Side-chain edits in a nanobody designed against FabL

The target was enoyl-[acyl-carrier-protein] reductase [NADPH] FabL, with the sequence: MTTHTLEGKNVLIAGGGKNLGGLVARQVAEAGANVAIHYNSESSRPDAEETLAAVEAAGVKGVLLTGDLTQPANVEKLFADAASALGPIDIAFNTVGKVLRKPIVETTEEEFDEMFAVNAKAAYFFIKEAGKNLADNGKIVTMATSLLAAFTDGYSTYAGGKAPVEHFTRAAAKEYAERGISVVTLAPGPMDTPFLYGQETPERVEFLKSQAMGDQLTKIEDIAPIVRFLTTDGWWITGQTIFPNGGFSTR

The starting nanobody, numbered sequentially along its chain, was: QVQLQESGGGLVQAGGSLRLSCAASAAIFRTYVMGWYRQAPGKERAAAAAAGQGGNTYAADSVKGRFTISRDNAKNTVYLQMNSLKPEDTAVYYCAAESFDFSDYSYWGQGTQVTVSS

A model of the two together, with the target as the first chain:
Amino acid sequence: MTTHTLEGKNVLIAGGGKNLGGLVARQVAEAGANVAIHYNSESSRPDAEETLAAVEAAGVKGVLLTGDLTQPANVEKLFADAASALGPIDIAFNTVGKVLRKPIVETTEEEFDEMFAVNAKAAYFFIKEAGKNLADNGKIVTMATSLLAAFTDGYSTYAGGKAPVEHFTRAAAKEYAERGISVVTLAPGPMDTPFLYGQETPERVEFLKSQAMGDQLTKIEDIAPIVRFLTTDGWWITGQTIFPNGGFSTR
Amino acid sequence: QVQLQESGGGLVQAGGSLRLSCAASAAIFRTYVMGWYRQAPGKERAAAAAAGQGGNTYAADSVKGRFTISRDNAKNTVYLQMNSLKPEDTAVYYCAAESFDFSDYSYWGQGTQVTVSS
Repeated sequence: MTTHTLEGKNVLIAGGGKNLGGLVARQVAEAGANVAIHYNSESSRPDAEETLAAVEAAGVKGVLLTGDLTQPANVEKLFADAASALGPIDIAFNTVGKVLRKPIVETTEEEFDEMFAVNAKAAYFFIKEAGKNLADNGKIVTMATSLLAAFTDGYSTYAGGKAPVEHFTRAAAKEYAERGISVVTLAPGPMDTPFLYGQETPERVEFLKSQAMGDQLTKIEDIAPIVRFLTTDGWWITGQTIFPNGGFSTR
Repeated sequence: QVQLQESGGGLVQAGGSLRLSCAASAAIFRTYVMGWYRQAPGKERAAAAAAGQGGNTYAADSVKGRFTISRDNAKNTVYLQMNSLKPEDTAVYYCAAESFDFSDYSYWGQGTQVTVSS
């Protein structure tokens, strides 16, 4: 009988210092998992320390790790360091991403390269190192965007940079299947974050809300339980991209 | 490395004004929503204002009408003009560059103290 539970498991979260990754870190810790929390830059360390404190308060082990994951050597180091601190990693969750809204004709090569490095390249090498290092019957969860199934102007490098992640997931699910490693991507809709309101006009925000159930944007509290489900009872969902967006778009 | 540098904090009497500045690297400034968080004593850090790449701006309800955020693209600098200051505006103000989705891919300044005396 195969049972997928979090008690005693070791979870690595890239971008685990706050927001969605931080909430998932807390929730899996409450379910008995040890957590390696990655944060991107030293300026984000205070938020990561708060998340670590909450993980440890749940009675499990936690560790902080850092590094720029656009560099494949840093991704390799991340998995090595997590395993050194916690033991074999069972679950890897990557939340690292970056959003840019800009017309195609105004987008520079440097902006394009940065968007693809953060959204596509970092995700690819995260999946690679997870495949090399995860325990059998483990889980890989990655993030894309509902813009894979919807359109909003100006997001060509964001949607384009996230699009490969769907296909990386499909390939990895097949390649890692004989080890029982499940691989899934989540693609949420527009998120209710403070800086969204600086990017979008109030009228545009009301429009985005109107496209989903209850006239709401997606909250991290809507997504984190889905990540937890996918790492447990949802283990059979592999090679798929799931769009938890309140009906913002269909696919 | 230091990628966001705040300035302009200090002590001011109630009803007064201050202007905060945050200089960013060109790479960060052109590709992020820039803004300000603040953390009052004993409170959680909260967004105060944000300015998107396309010129749209946001101010939290508690400061709307008193705080104005602006961007100077030529200098890669974002400003927070703070008028009609109140003692409850006393906080450490952090410049931030954030993605506006689920990620924590962000950069933060070290913070600048604003103290409003009654």

All structures and binding outcomes described here are computational predictions, and none was measured.

The first round made the edits A27K/D101L. The binder's Ala27, in CDR1, had no consistent contact, while its Asp101, in CDR3, lay against target Val99 and hydrogen-bonded to Tyr158. Computed binding went down. Lys27 reached target Glu114 and Leu101 met Gly97, Lys98 and Tyr158, but the bond to Tyr158 disappeared, as did one from binder Ser99 to the Val99 backbone. These polar losses may have outweighed the added packing, although neither edit was tested alone.

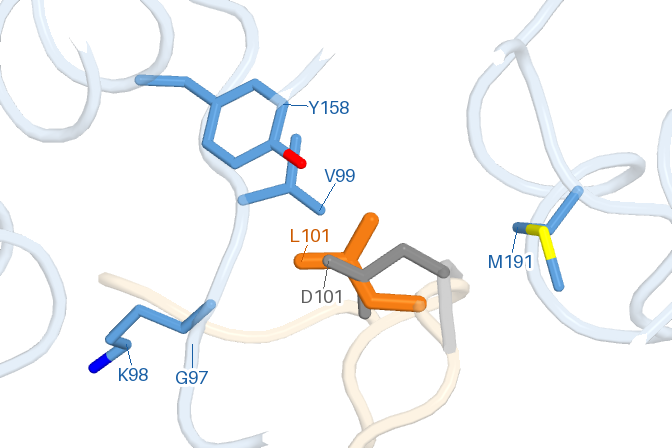
D101L beside target Gly97, Lys98, Val99 and Tyr158, with the old side chain gray, the new one orange and target residues blue. Throughout, dashed lines are the polar contacts of just the one model drawn; the discussion ignores those that don't recur across predictions.

The second round tried R30L, replacing a CDR1 arginine that formed a salt bridge with target Glu111. Predicted binding was far weaker. The nanobody could no longer be placed reliably, so the lost charge pairing is only a plausible cause.

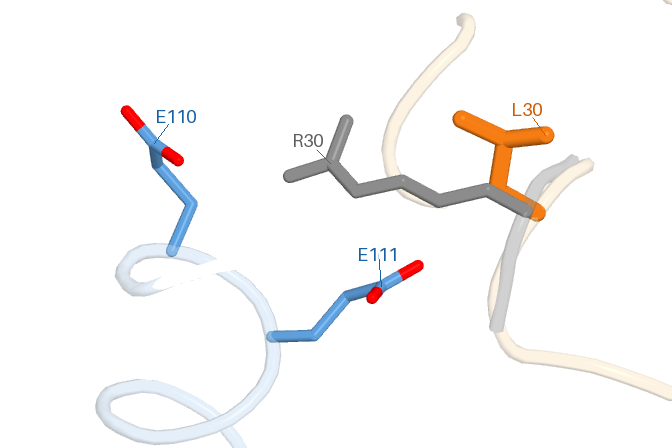
R30L with target Glu110 and Glu111.

In the third round, F102G removed a CDR3 ring that touched target Leu20, Met143, Pro188 and Met191. Computed binding was essentially unchanged, and the starting design was retained. Gly102 gave up that packing but preserved a main-chain hydrogen bond with Leu20, suggesting that the ring brought little net benefit.

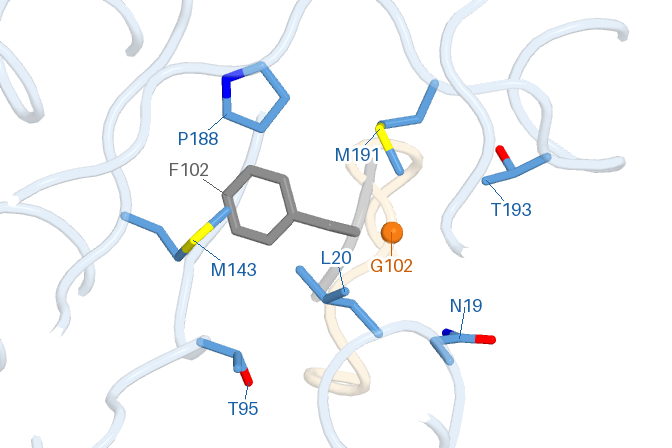
F102G among target Leu20, Met143, Pro188 and Met191.

The fourth round introduced F100I. The binder's Phe100 rested against target Val99, Tyr155, Phe195, Leu196 and Gln199, and its backbone bonded to Thr193. The variant was predicted to bind more tightly and became the best design so far. Ile100 lost Tyr155 and Thr193 but kept the other contacts. Elsewhere, binder Arg30 gained contact with Glu110 and a salt bridge to Glu114, and binder Tyr105 bonded to Asn40. A smaller hydrophobic side chain may have let the surrounding loops settle better.

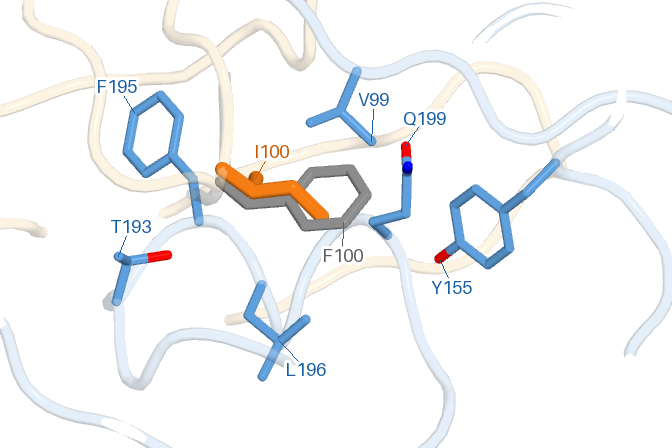
F100I among target Val99, Tyr155, Phe195, Leu196 and Gln199.

With Ile100 in place, the fifth round tested S99T at the serine that hydrogen-bonded to the backbone of target Val99. Predicted binding stayed about level, and the edit was not kept. Thr99 made the same bond, so the site appeared to accept an extra methyl group while a hydroxyl remained.

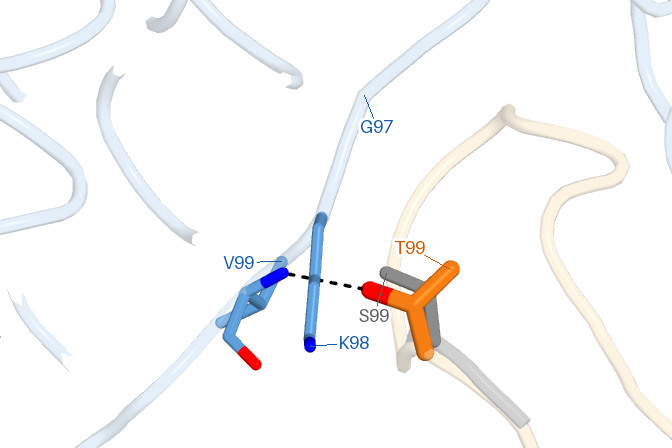
S99T beside target Gly97, Lys98 and Val99.

The sixth round, S99R, exchanged the same partner of target Val99 for arginine. Computed binding fell sharply, and no dependable arrangement of the complex emerged. A long, charged side chain probably could not fit where serine had approached the target backbone.

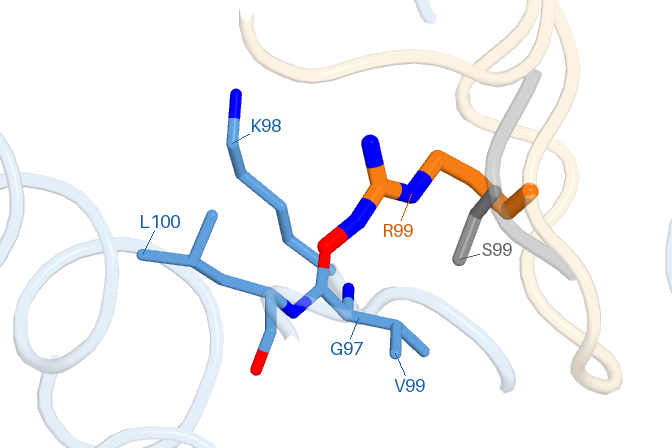
S99R beside target Gly97, Lys98, Val99 and Leu100.

The seventh round combined Y58W/F102G. Tyr58, in the binder's CDR2, leaned on target Tyr197, while Phe102 now touched Leu20, Thr95, Met143 and Pro188. Predicted binding was stronger, and both edits joined Ile100 in the best design so far. Trp58 stayed against Tyr197, and Gly102 retained the main-chain bond to Leu20. Since F102G had been neutral earlier, the broader ring of tryptophan is a reasonable explanation, but Y58W was never tested alone and the background had changed.

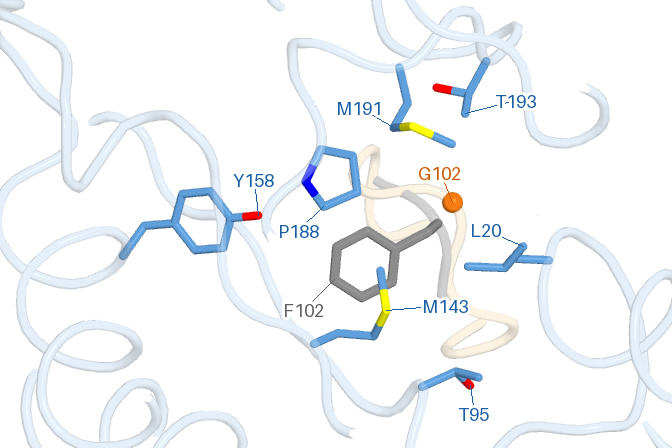
F102G among target Leu20, Thr95, Met143 and Pro188.

In the eighth round the edits were G52E/Y105N. The binder's Gly52, in CDR2, shared a backbone hydrogen bond with target Gly198, and its Tyr105, in CDR3, contacted Asn40, Val96 and Val118. This design was predicted to bind much more weakly. Glu52 formed a salt bridge with target Arg101 and touched Gly198 and Gln199, but lacked the backbone bond. Asn105 hydrogen-bonded to Asn40 and the Gly97 backbone in place of the ring's packing. The new polar contacts apparently did not repay the losses, though either edit could have been responsible.

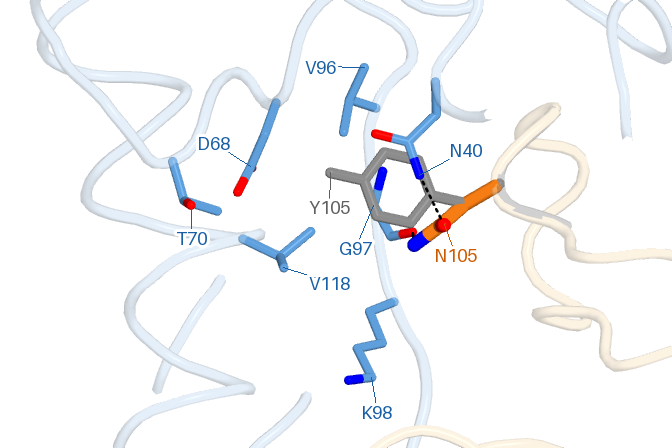
Y105N with target Asn40, Val96, Gly97 and Val118.

The ninth round applied D101I to an aspartate that by then lay against target Gly97 and Val99. Computed binding dropped steeply. Ile101 touched Gly97, Lys98 and Tyr158, and binder Ser99 lost its bond to Val99, just as it had with Leu101. The recurrence suggests that a branched hydrocarbon here disturbed the neighbouring part of CDR3.

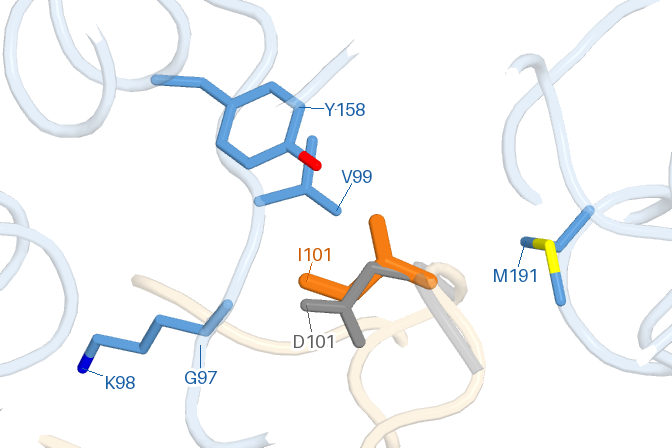
D101I beside target Gly97, Lys98, Val99 and Tyr158.

The tenth round turned to S103N. This CDR3 serine bonded through its backbone to target Asn19 and also hydrogen-bonded to the Gly97 backbone. Predicted binding was much weaker. Asn103 kept both bonds and added packing against Thr95 and Gly97, so its own contacts do not explain the result. The larger residue may have displaced the loop, since the backbone bond of binder Ser106 moved from target Ser41 to Ser44.

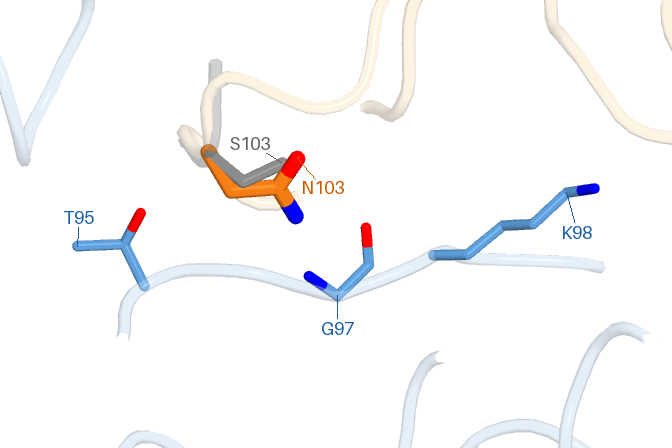
S103N near target Thr95, Gly97 and Lys98.

In the eleventh round, S103Y put an aromatic ring in place of that serine, the partner of target Asn19 and Gly97. Computed binding went down by a wide margin. Tyr103 reached Thr95, Gly97 and Met143 and bonded to the Ala144 backbone, but both original bonds were gone. Binder Ser106 again lost its bond to Ser41, consistent with added bulk distorting the loop.

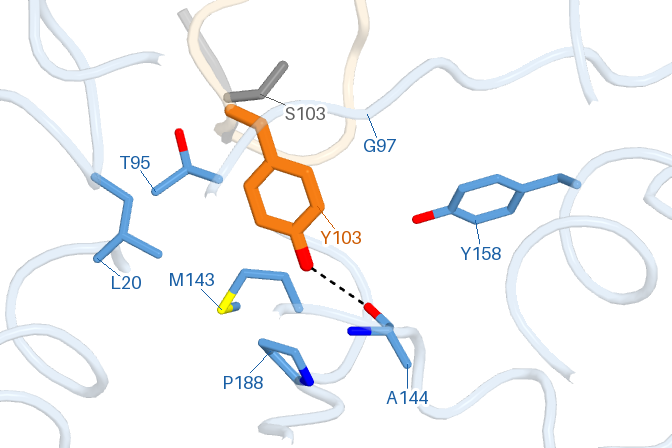
S103Y among target Thr95, Gly97, Met143 and Ala144.

The twelfth round paired I100F/Y105V. The binder's Ile100 sat against target Val99, Phe195, Leu196 and Gln199, and its Tyr105 against Asn40, Val96 and Val118. The pair was predicted to bind far more weakly. Phe100 regained Tyr155 but lost Phe195, while Val105 made only a backbone bond to target Ser44. Undoing the fourth round's edit and removing the tyrosine's packing probably both contributed, in unknown proportions.

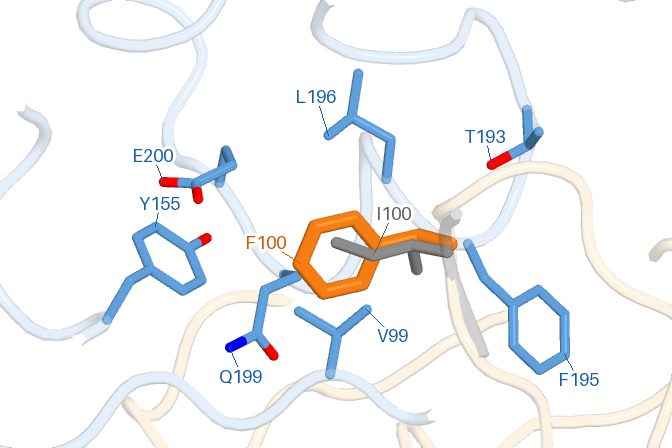
I100F among target Val99, Tyr155, Phe195, Leu196 and Gln199.

The thirteenth round examined D104V, at a CDR3 aspartate that touched target Gly15 and Lys18 and hydrogen-bonded to the Gly17 backbone. Computed binding declined greatly, and the modelled complex was too uncertain for its contacts to be read. Valine offers neither a side-chain hydrogen bond nor a negative charge, which may make it a poor match for this glycine-rich, lysine-bearing loop.

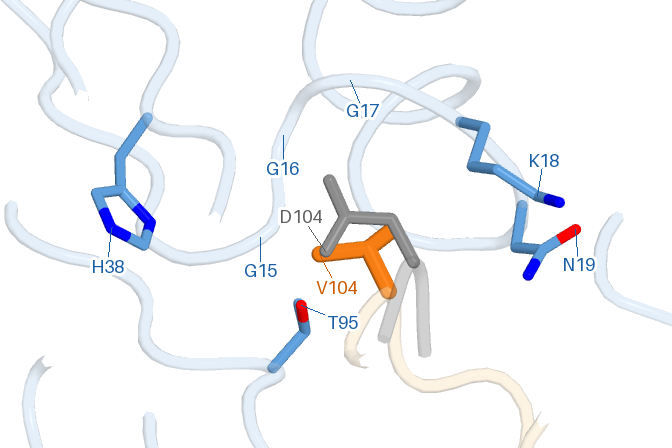
D104V beside target Gly15, Gly16, Gly17, Lys18 and Asn19.

The fourteenth round, S99V, returned to the serine bonded to the backbone of target Val99. Predicted binding became far weaker. The new valine lay against target Gly97, Lys98 and Val99 without making that bond. Because valine is close in shape to the tolerated threonine, the comparison points to the hydroxyl as the feature that mattered.

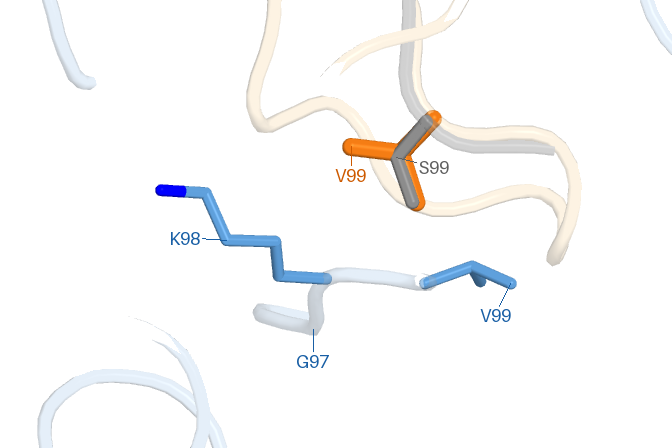
S99V beside target Gly97, Lys98 and Val99.

In the fifteenth round, Q53R altered a CDR2 glutamine that only grazed target Leu100 and Gln199. Computed binding went down markedly. Arg53 came close to target Lys102, and repulsion between the two positive charges was a likely cause, even at a position with so little previous contact.

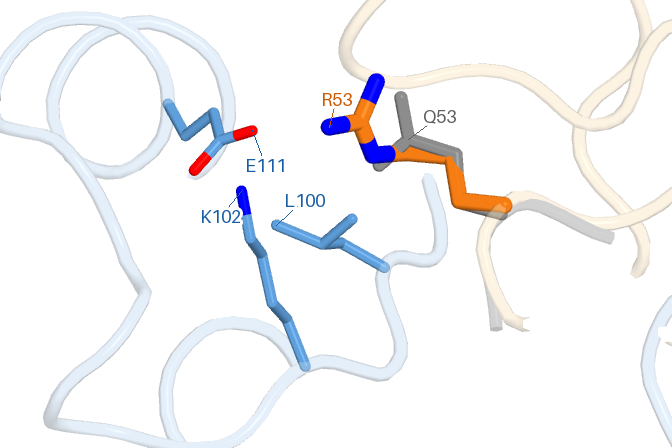
Q53R near target Leu100, Lys102 and Glu111.

The best design overall came from the seventh round and carried Y58W/F100I/F102G. It was predicted to bind far more tightly than the starting nanobody, with a confidently modelled interface, and its sequence was: QVQLQESGGGLVQAGGSLRLSCAASAAIFRTYVMGWYRQAPGKERAAAAAAGQGGNTWAADSVKGRFTISRDNAKNTVYLQMNSLKPEDTAVYYCAAESIDGSDYSYWGQGTQVTVSS

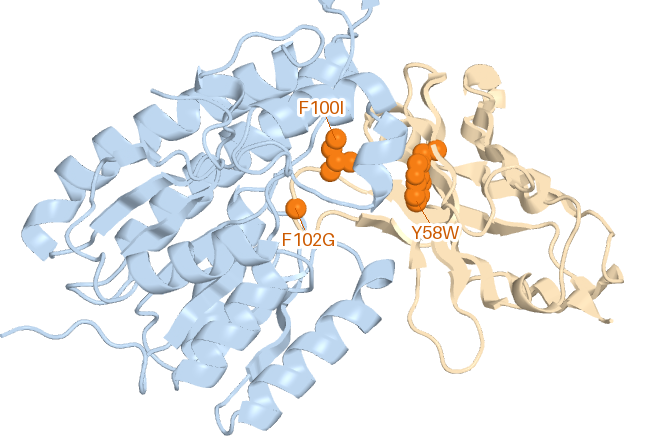
The whole final complex, with the target pale blue, the binder pale orange and the side chains that differ from the start as orange spheres.

Taken together, the predictions favored a binder whose CDR3 hydrogen-bonded to the backbone of FabL's loops through short polar residues: serine or threonine at 99, serine at 103 and aspartate at 104. Aspartate also suited 101, whereas 102 needed no side chain. For packing, isoleucine was preferred to phenylalanine at 100, with tryptophan at 58 and tyrosine at 105 supported only by paired edits. Arginine was favored at 30, near target Glu111 and Glu114. The binder's Val33, Tyr37, Ala50, Ala96 and Glu98 surrounded target Phe195, and its Asn56 bonded to the nearby backbone, although these positions were never varied.

The predictions disfavored hydrophobic replacements at binder positions 30, 99, 101 and 104, a long side chain at 99, larger ones at 103, and a positive charge at 53 beside target Lys102. New contacts were generally a poor exchange for existing hydrogen bonds to the target backbone.